The target is a response regulator receiver domain-containing protein from Haloferacales.

Target sequence: MTEGDALILAVASRSRNLELMTKLLDEAGYRVLTADDIDEFDELLQEADGVSLTVLDIDGFTGEIWDRCERLQSLDVPILVLAKRLSSEVRQKALSLGARQLLEKPVRKGELRQSVQSLVAVQRPSE

Starting antibody Fv (heavy chain H: and light chain L:, each numbered sequentially): VH: EVQLVQSGAEVKKPGSSVKVSCKASGGRFRNHIFSWVRQAPGQGLEWMGAILLLLDKINYAQKFQGRVTITADESTSTAYMELSSLRSEDTAVYYCARILHGLLGAKYWGQGTLVTVSS VL: NFMLTQPHSVSESPGKTVTISCTRSSGSIRRYGLQWYQQRPGSAPTTVIYENKKRPSGVPDRFSGSIDSSSNSASLTISGLKTEDEADYYCQSGDGSQLLWVFGGGTKLTVL

This is the structural model for those sequences.
Amino acid sequence: MTEGDALILAVASRSRNLELMTKLLDEAGYRVLTADDIDEFDELLQEADGVSLTVLDIDGFTGEIWDRCERLQSLDVPILVLAKRLSSEVRQKALSLGARQLLEKPVRKGELRQSVQSLVAVQRPSE
Amino acid sequence: EVQLVQSGAEVKKPGSSVKVSCKASGGRFRNHIFSWVRQAPGQGLEWMGAILLLLDKINYAQKFQGRVTITADESTSTAYMELSSLRSEDTAVYYCARILHGLLGAKYWGQGTLVTVSS
Amino acid sequence: NFMLTQPHSVSESPGKTVTISCTRSSGSIRRYGLQWYQQRPGSAPTTVIYENKKRPSGVPDRFSGSIDSSSNSASLTISGLKTEDEADYYCQSGDGSQLLWVFGGGTKLTVL
């Protein structure tokens, strides 16, 4: 399968947050597909073959974001959820749709990098 | 679906500049890489440079460094390539191509723009 | 820097299979990926293979791509050749930045 570094799908509704997340992942050596709205996310799901992890910042999206989590689950793509507030309702919904980890924002660069590295390592065993 | 529509053919004099546009539809403009490629008559494809607005990255082929300027306007979803100090050797068809950031190659190509440099 | 080397021309009869090679001079062809573009006379290039072996929608499955890591080369294979396959074919790769492209010199396919 992969002929380069692991492929990450990065999703955030605010362009500045998407840019910062993408830059961090790019500097860590990942290839990054990016989306800042639902329509673009839907287009990238058609290219999801070989995606090792989705980093999903749910803030600013409507409840339609959960349908996309369900789609990722059906494709066996792991999900890391970021949210400003992890209410019990949000936590239960994300976990029921296969989120592998949830982080409450603000997330330090080192914490995000480490979580991504750990989740990608599970998806891409060395041999 | 995604379309890349380029500006029309141009005839230019040596020493002048040309600016070719590439209007993208059907996608999120700032999240994609736009690459510029040219082809002189009877020759192969030659890469000129690329831009990604999301990360403010631009890169030029060394052969064109100093003469080529690649820009993009998110509000009009249009990428531009400007080549200055034109010579007859710059007569070519100029293409834009769109790459999803994260993928390794183009899925979509513009129709091409013929630039003829003659006195 | 690196170079991509292709044969200048290949030819084959309709219905047969042809393979066009592309060798990368340095850096892993598997890691940096390999694309194939078709260009018919007077037309813009179109993508027939990206990321080593993926076909865009609308490209027939008789076009296939492969990588040989031991020779650091890629191959475009076209089976069931048709006269409309007569075109120039270019391989392309990069350096991992996604903002640097290198093309091979091109291969003219003649369908006799």

All structures and binding outcomes here are computational predictions, and none has been measured.

## Step 1

H:K57->Y and L:N52->H together underperform the starting design in silico. H:K57 forms a salt bridge with target D26, whereas L:N52 has no stable contact. The mutant cannot be placed reliably on the target, so loss of the charge pair is only a plausible explanation.

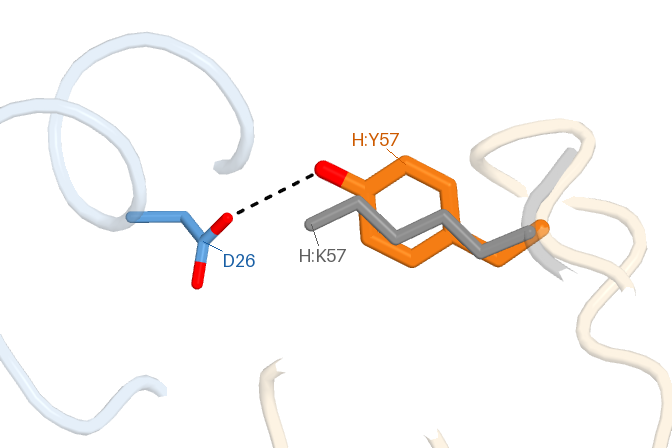
H:K57->Y beside target D26, with the old side chain gray, the new one orange and the target blue. These views use one predicted model apiece and draw its polar contacts as dashes; a bond that most other predictions lack is treated as absent in the text.

## Step 2

With H:G102->S, the modelled interaction gets weaker, and the starting design remains the current lead. This CDR-H3 glycine grazes target V32 and L33, while serine makes no consistent contact. The loop may need glycine's small size or backbone flexibility to approach this strand.

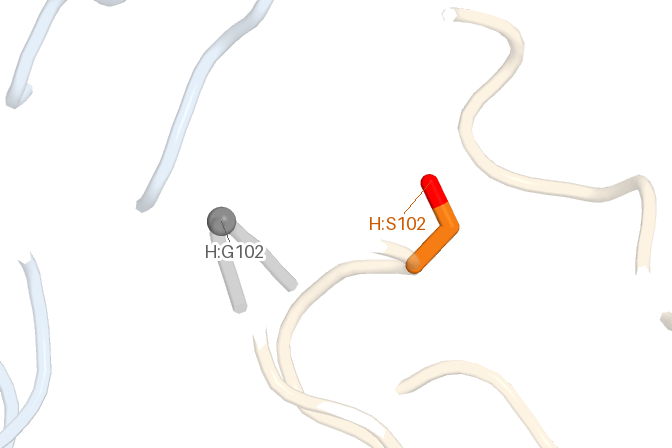
H:G102->S, with the old binder overlaid on the new pose and no target residue near enough to draw.

## Step 3

L:G96->R outperforms the current lead in silico and is kept. Where glycine had no lasting contact, arginine reaches from CDR-L3 to form salt bridges with target D5 and D26 and lie against target R31. These added contacts probably account for the gain.

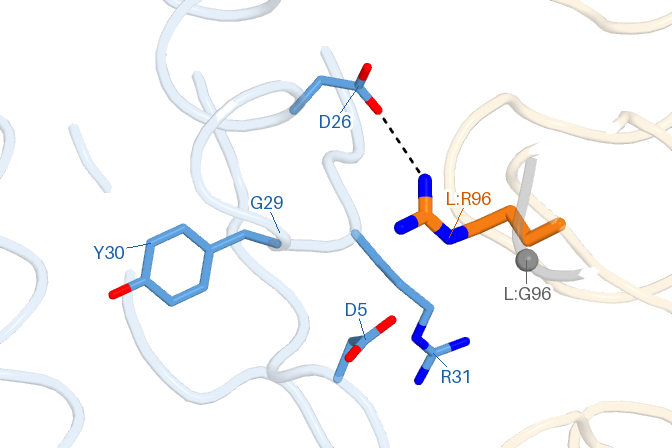
L:G96->R among target D5, D26, G29, Y30 and R31.

## Step 4

H:R28->H, H:L54->T and L:R30->Y make the modelled interaction much weaker and are dropped. In CDR-H1, H:H28 hydrogen-bonds to target E40 but lacks arginine's salt bridges to target D36 and D37, and H:N31 loses its bond to E40. In CDR-H2, threonine only brushes target E19, where leucine packed. In CDR-L1, tyrosine gives up a salt bridge to target E3. The cost cannot be assigned to any one mutation.

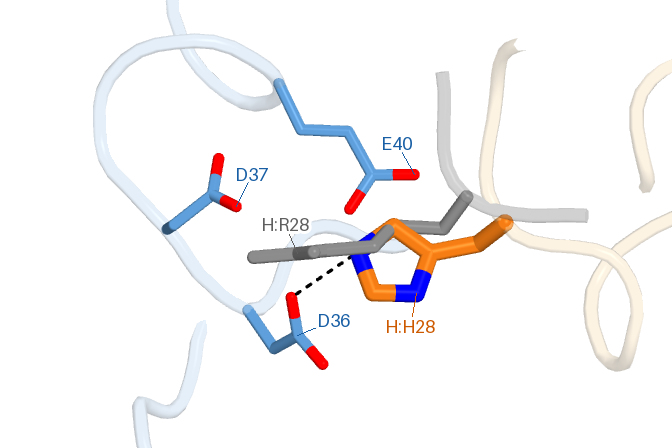
H:R28->H near target D36, D37 and E40.

## Step 5

The pair H:K57->T and H:K107->R underperforms by a wide margin in silico and is discarded. The lysines form salt bridges with target D26 and E47, respectively, but the mutant yields no reliable structure for comparison. Both replacements of H:K57 accompany a setback, suggesting that its charge matters, although neither is tested alone.

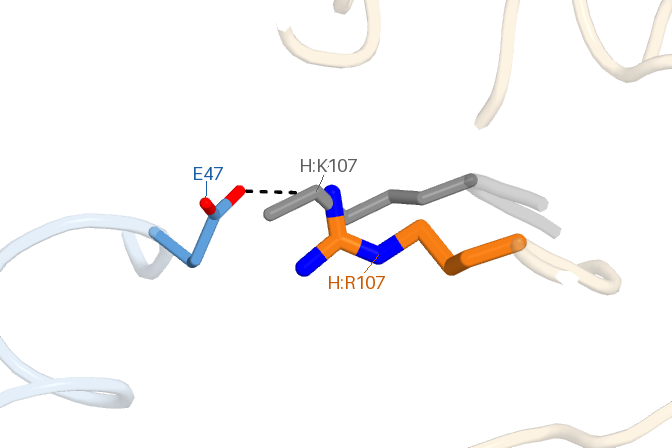
H:K107->R beside target E47.

## Step 6

The modelled interaction gets stronger with H:K107->R, L:R30->Y and L:R96->Y, and all three enter the current lead. H:R107, in CDR-H3, preserves the salt bridge to target E47. L:Y30 exchanges the bridge to target E3 for a glancing contact with target E127. L:Y96 gives up the bridges to target D5 and D26, but stays against target R31 and hydrogen-bonds to the backbone of target V32. A neutral ring may suit the positively charged R31 better than another arginine does, though its contribution is not isolated.

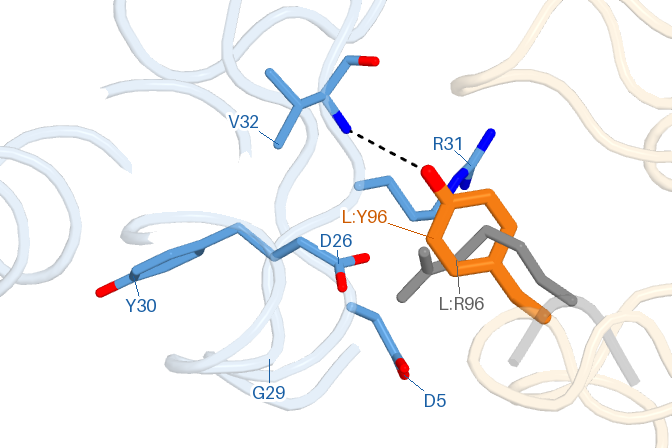
L:R96->Y among target D5, D26, R31 and V32.

## Step 7

Combining H:R28->S with L:Y96->R makes the modelled interaction far weaker, so neither is kept. Serine forfeits salt bridges to target D36, D37 and E40. L:R96 pairs with target D5 and bonds to the backbone of target Y30, but brings its charge close to target R31. H:N31, H:H101 and H:L104 also lose contacts. Both the missing bridges and charge repulsion could contribute.

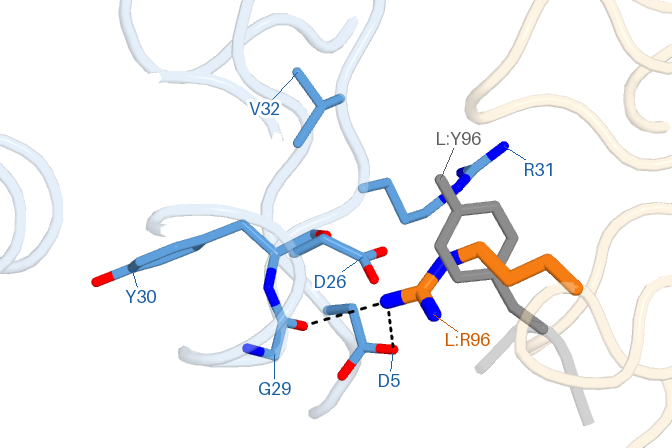
L:Y96->R with target D5, Y30, R31 and V32.

## Step 8

H:G105->S with L:Y96->R also greatly underperforms in silico, leaving the current lead unchanged. Neither residue at H:105 engages the target steadily. L:R96 bridges to target D26 and bonds to the backbone of target G29 and Y30, yet H:H101, H:G102 and H:L104 lose contacts with target V32 or R31. This recurring pattern suggests that tyrosine better supports CDR-H3 on that strand, although serine may itself disturb the loop.

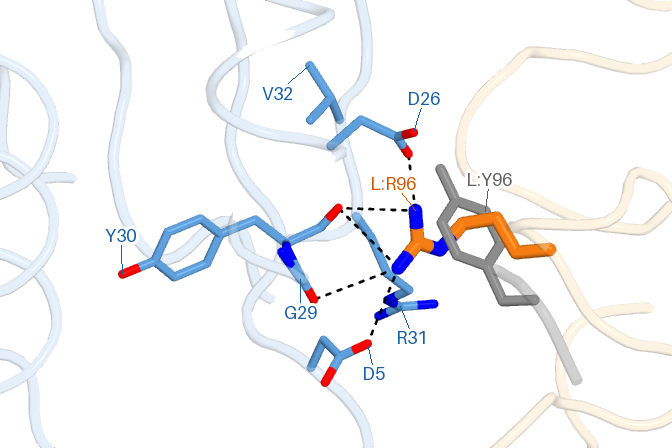
L:Y96->R with target D26, G29, Y30 and R31.

## Step 9

H:H101->M and L:R31->H strengthen the modelled interaction and are carried forward. H:H101 contacted target V32 and bonded to its backbone, whereas methionine rests on target T22 and T34. L:H31 stays against target D5, with a hydrogen bond replacing the salt bridge. H:R28 gains a bond to target T34, while those from H:N31 to target E40 and L:Y96 to target V32 disappear. Flexible, nonpolar methionine may fit the threonine methyl groups well, but either mutation could supply the gain.

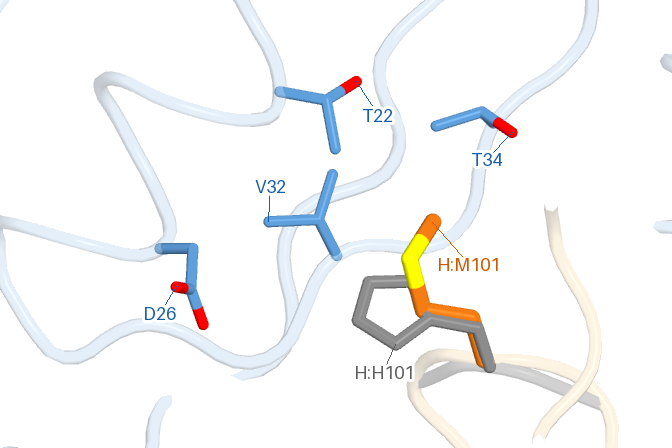
H:H101->M among target T22, D26, V32 and T34.

## Step 10

With H:F29->M, H:M101->W and L:Y30->G, the modelled interaction gets much weaker, and the set is dropped. Tryptophan contacts target V32 instead of the two threonines, and glycine removes tyrosine's contacts with target M1 and T2. H:N31 regains its bond to target E40, but H:R28 loses its bonds to target T34 and E40, and H:L103 leaves target L33. Position H:29 has no stable contact in either form, so any effect there is presumably indirect.

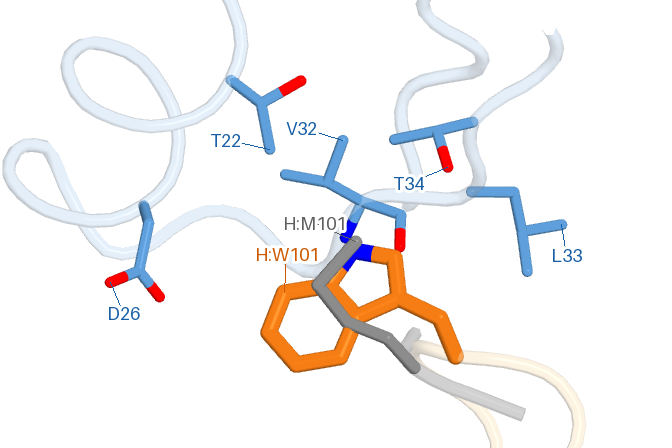
H:M101->W near target T22, V32, L33 and T34.

## Step 11

H:R30->N plus H:M101->Y underperforms the current lead in silico and is not retained. Asparagine removes a CDR-H1 salt bridge to target E19. Tyrosine bonds to target D26 and, like tryptophan, lies against target V32 rather than T22 and T34. H:R28 and H:N31 gain contacts with target E40, while L:Y50 loses its bond to target E47. The gains apparently fail to offset the losses.

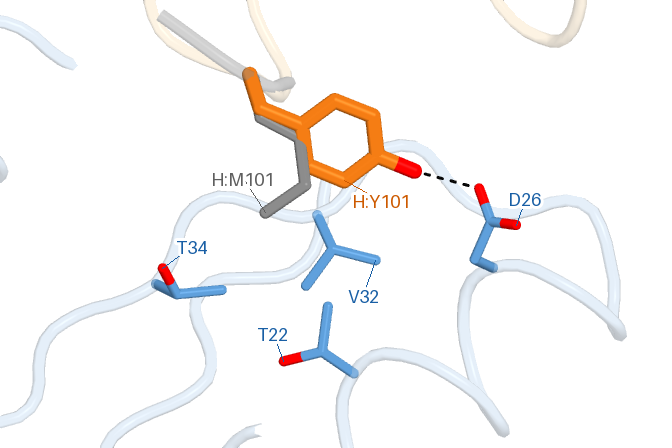
H:M101->Y near target T22, D26, V32 and T34.

## Step 12

On its own, H:R28->L weakens the modelled interaction, so arginine stays. Arginine bonds to target T34, lies against D36 and forms a salt bridge with E40, whereas leucine only skims E40. The bond from L:Y50 to target E47 is also lost. This single mutation supports the inference that the acidic patch prefers a long, positively charged side chain.

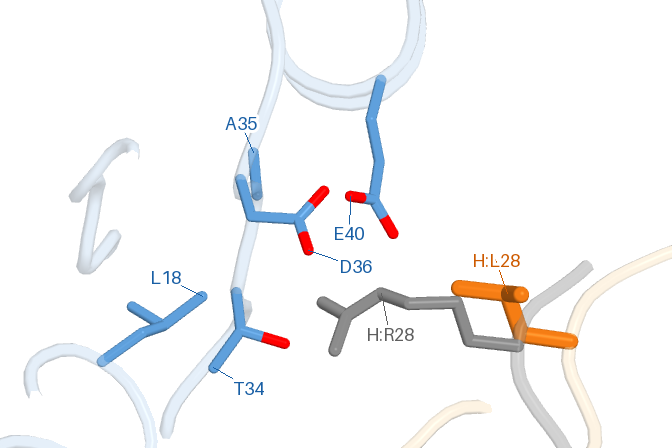
H:R28->L beside target T34, D36 and E40.

## Step 13

H:R28->N and H:L55->N underperform heavily in silico, and the current lead stands. H:N28 keeps none of arginine's contacts. H:L55 spans target T22, K23 and D26, while asparagine engages only D26, albeit with a hydrogen bond. H:M101 also trades target T34 for D26. Reduced packing along the helix may compound the loss of arginine.

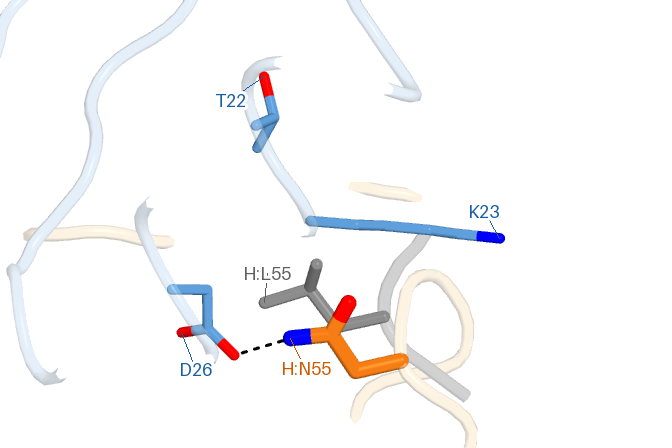
H:L55->N against target T22, K23 and D26.

## Step 14

The modelled interaction gets far weaker with H:L54->D, H:L55->Q and H:R107->N, and none is kept. Aspartate loses leucine's packing against target E19 and T22, perhaps repelled by E19. Glutamine retains target T22 and bonds to the backbone of V32, but leaves K23 and D26. Asparagine loses the bridge to target E47. The binder shifts, with H:R28 pairing with target E43 instead of E40 and H:R30 leaving target E19 for T34, so individual effects cannot be separated.

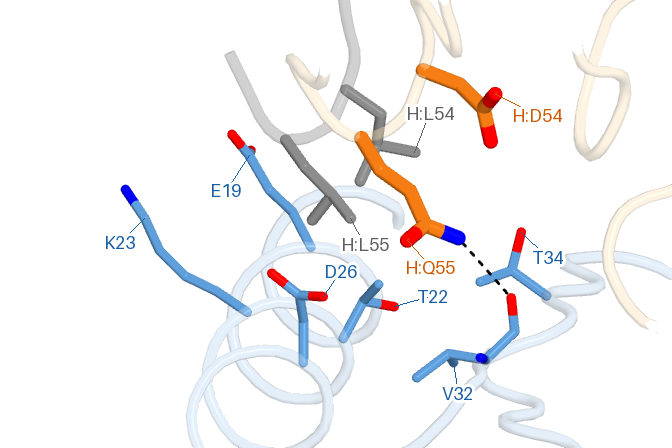
H:L55->Q and H:L54->D with target E19, T22, K23, D26, V32 and T34.

## What the predictions favor

The best design comes from step 9 and far outperforms the start in silico. It carries H:H101->M, H:K107->R, L:R30->Y, L:R31->H and L:G96->Y.

Final sequence: VH: EVQLVQSGAEVKKPGSSVKVSCKASGGRFRNHIFSWVRQAPGQGLEWMGAILLLLDKINYAQKFQGRVTITADESTSTAYMELSSLRSEDTAVYYCARILMGLLGARYWGQGTLVTVSS VL: NFMLTQPHSVSESPGKTVTISCTRSSGSIYHYGLQWYQQRPGSAPTTVIYENKKRPSGVPDRFSGSIDSSSNSASLTISGLKTEDEADYYCQSGDYSQLLWVFGGGTKLTVL

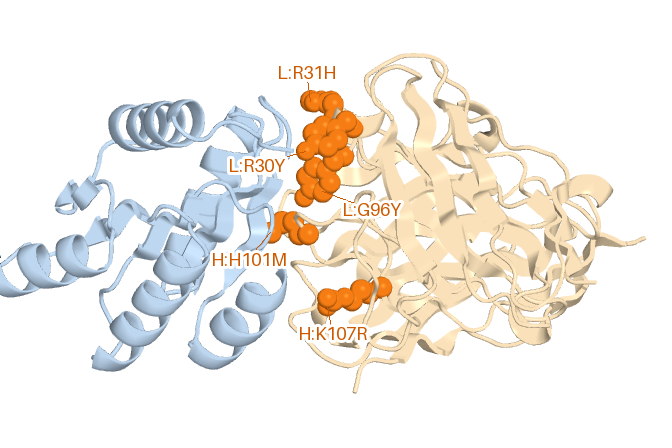
The final complex, with the target pale blue, the binder pale orange and side chains that differ from the start as orange spheres.

The predictions favor long, positively charged side chains facing the target's acidic helix residues: H:R28 at E40, H:R30 at E19, H:K57 at D26 and H:R107 at E47. The evidence is most direct for H:R28, the only one of these mutated alone.

They also favor aliphatic packing, with H:L54 and H:L55 along the helix around target T22, H:M101 across target T22 and T34, and H:L100 and H:L103 on target L33. Target R31 is met by the ring of L:Y96, the negative charge of L:E51, the side chain of H:L104 and the backbone of H:G102. Near the target's N terminus, hydrogen bonds from L:Y30 and L:H31 appear sufficient in place of salt bridges.

The predictions argue against removing the charge at H:28 or replacing glycine with serine at H:102. Less certainly, because the mutations come in combination, they disfavor neutral residues at H:30, H:57 and H:107, polar residues at H:54 and H:55, and large aromatics at H:101. At L:96, arginine improves on glycine in silico, but tyrosine appears the better neighbor for target R31.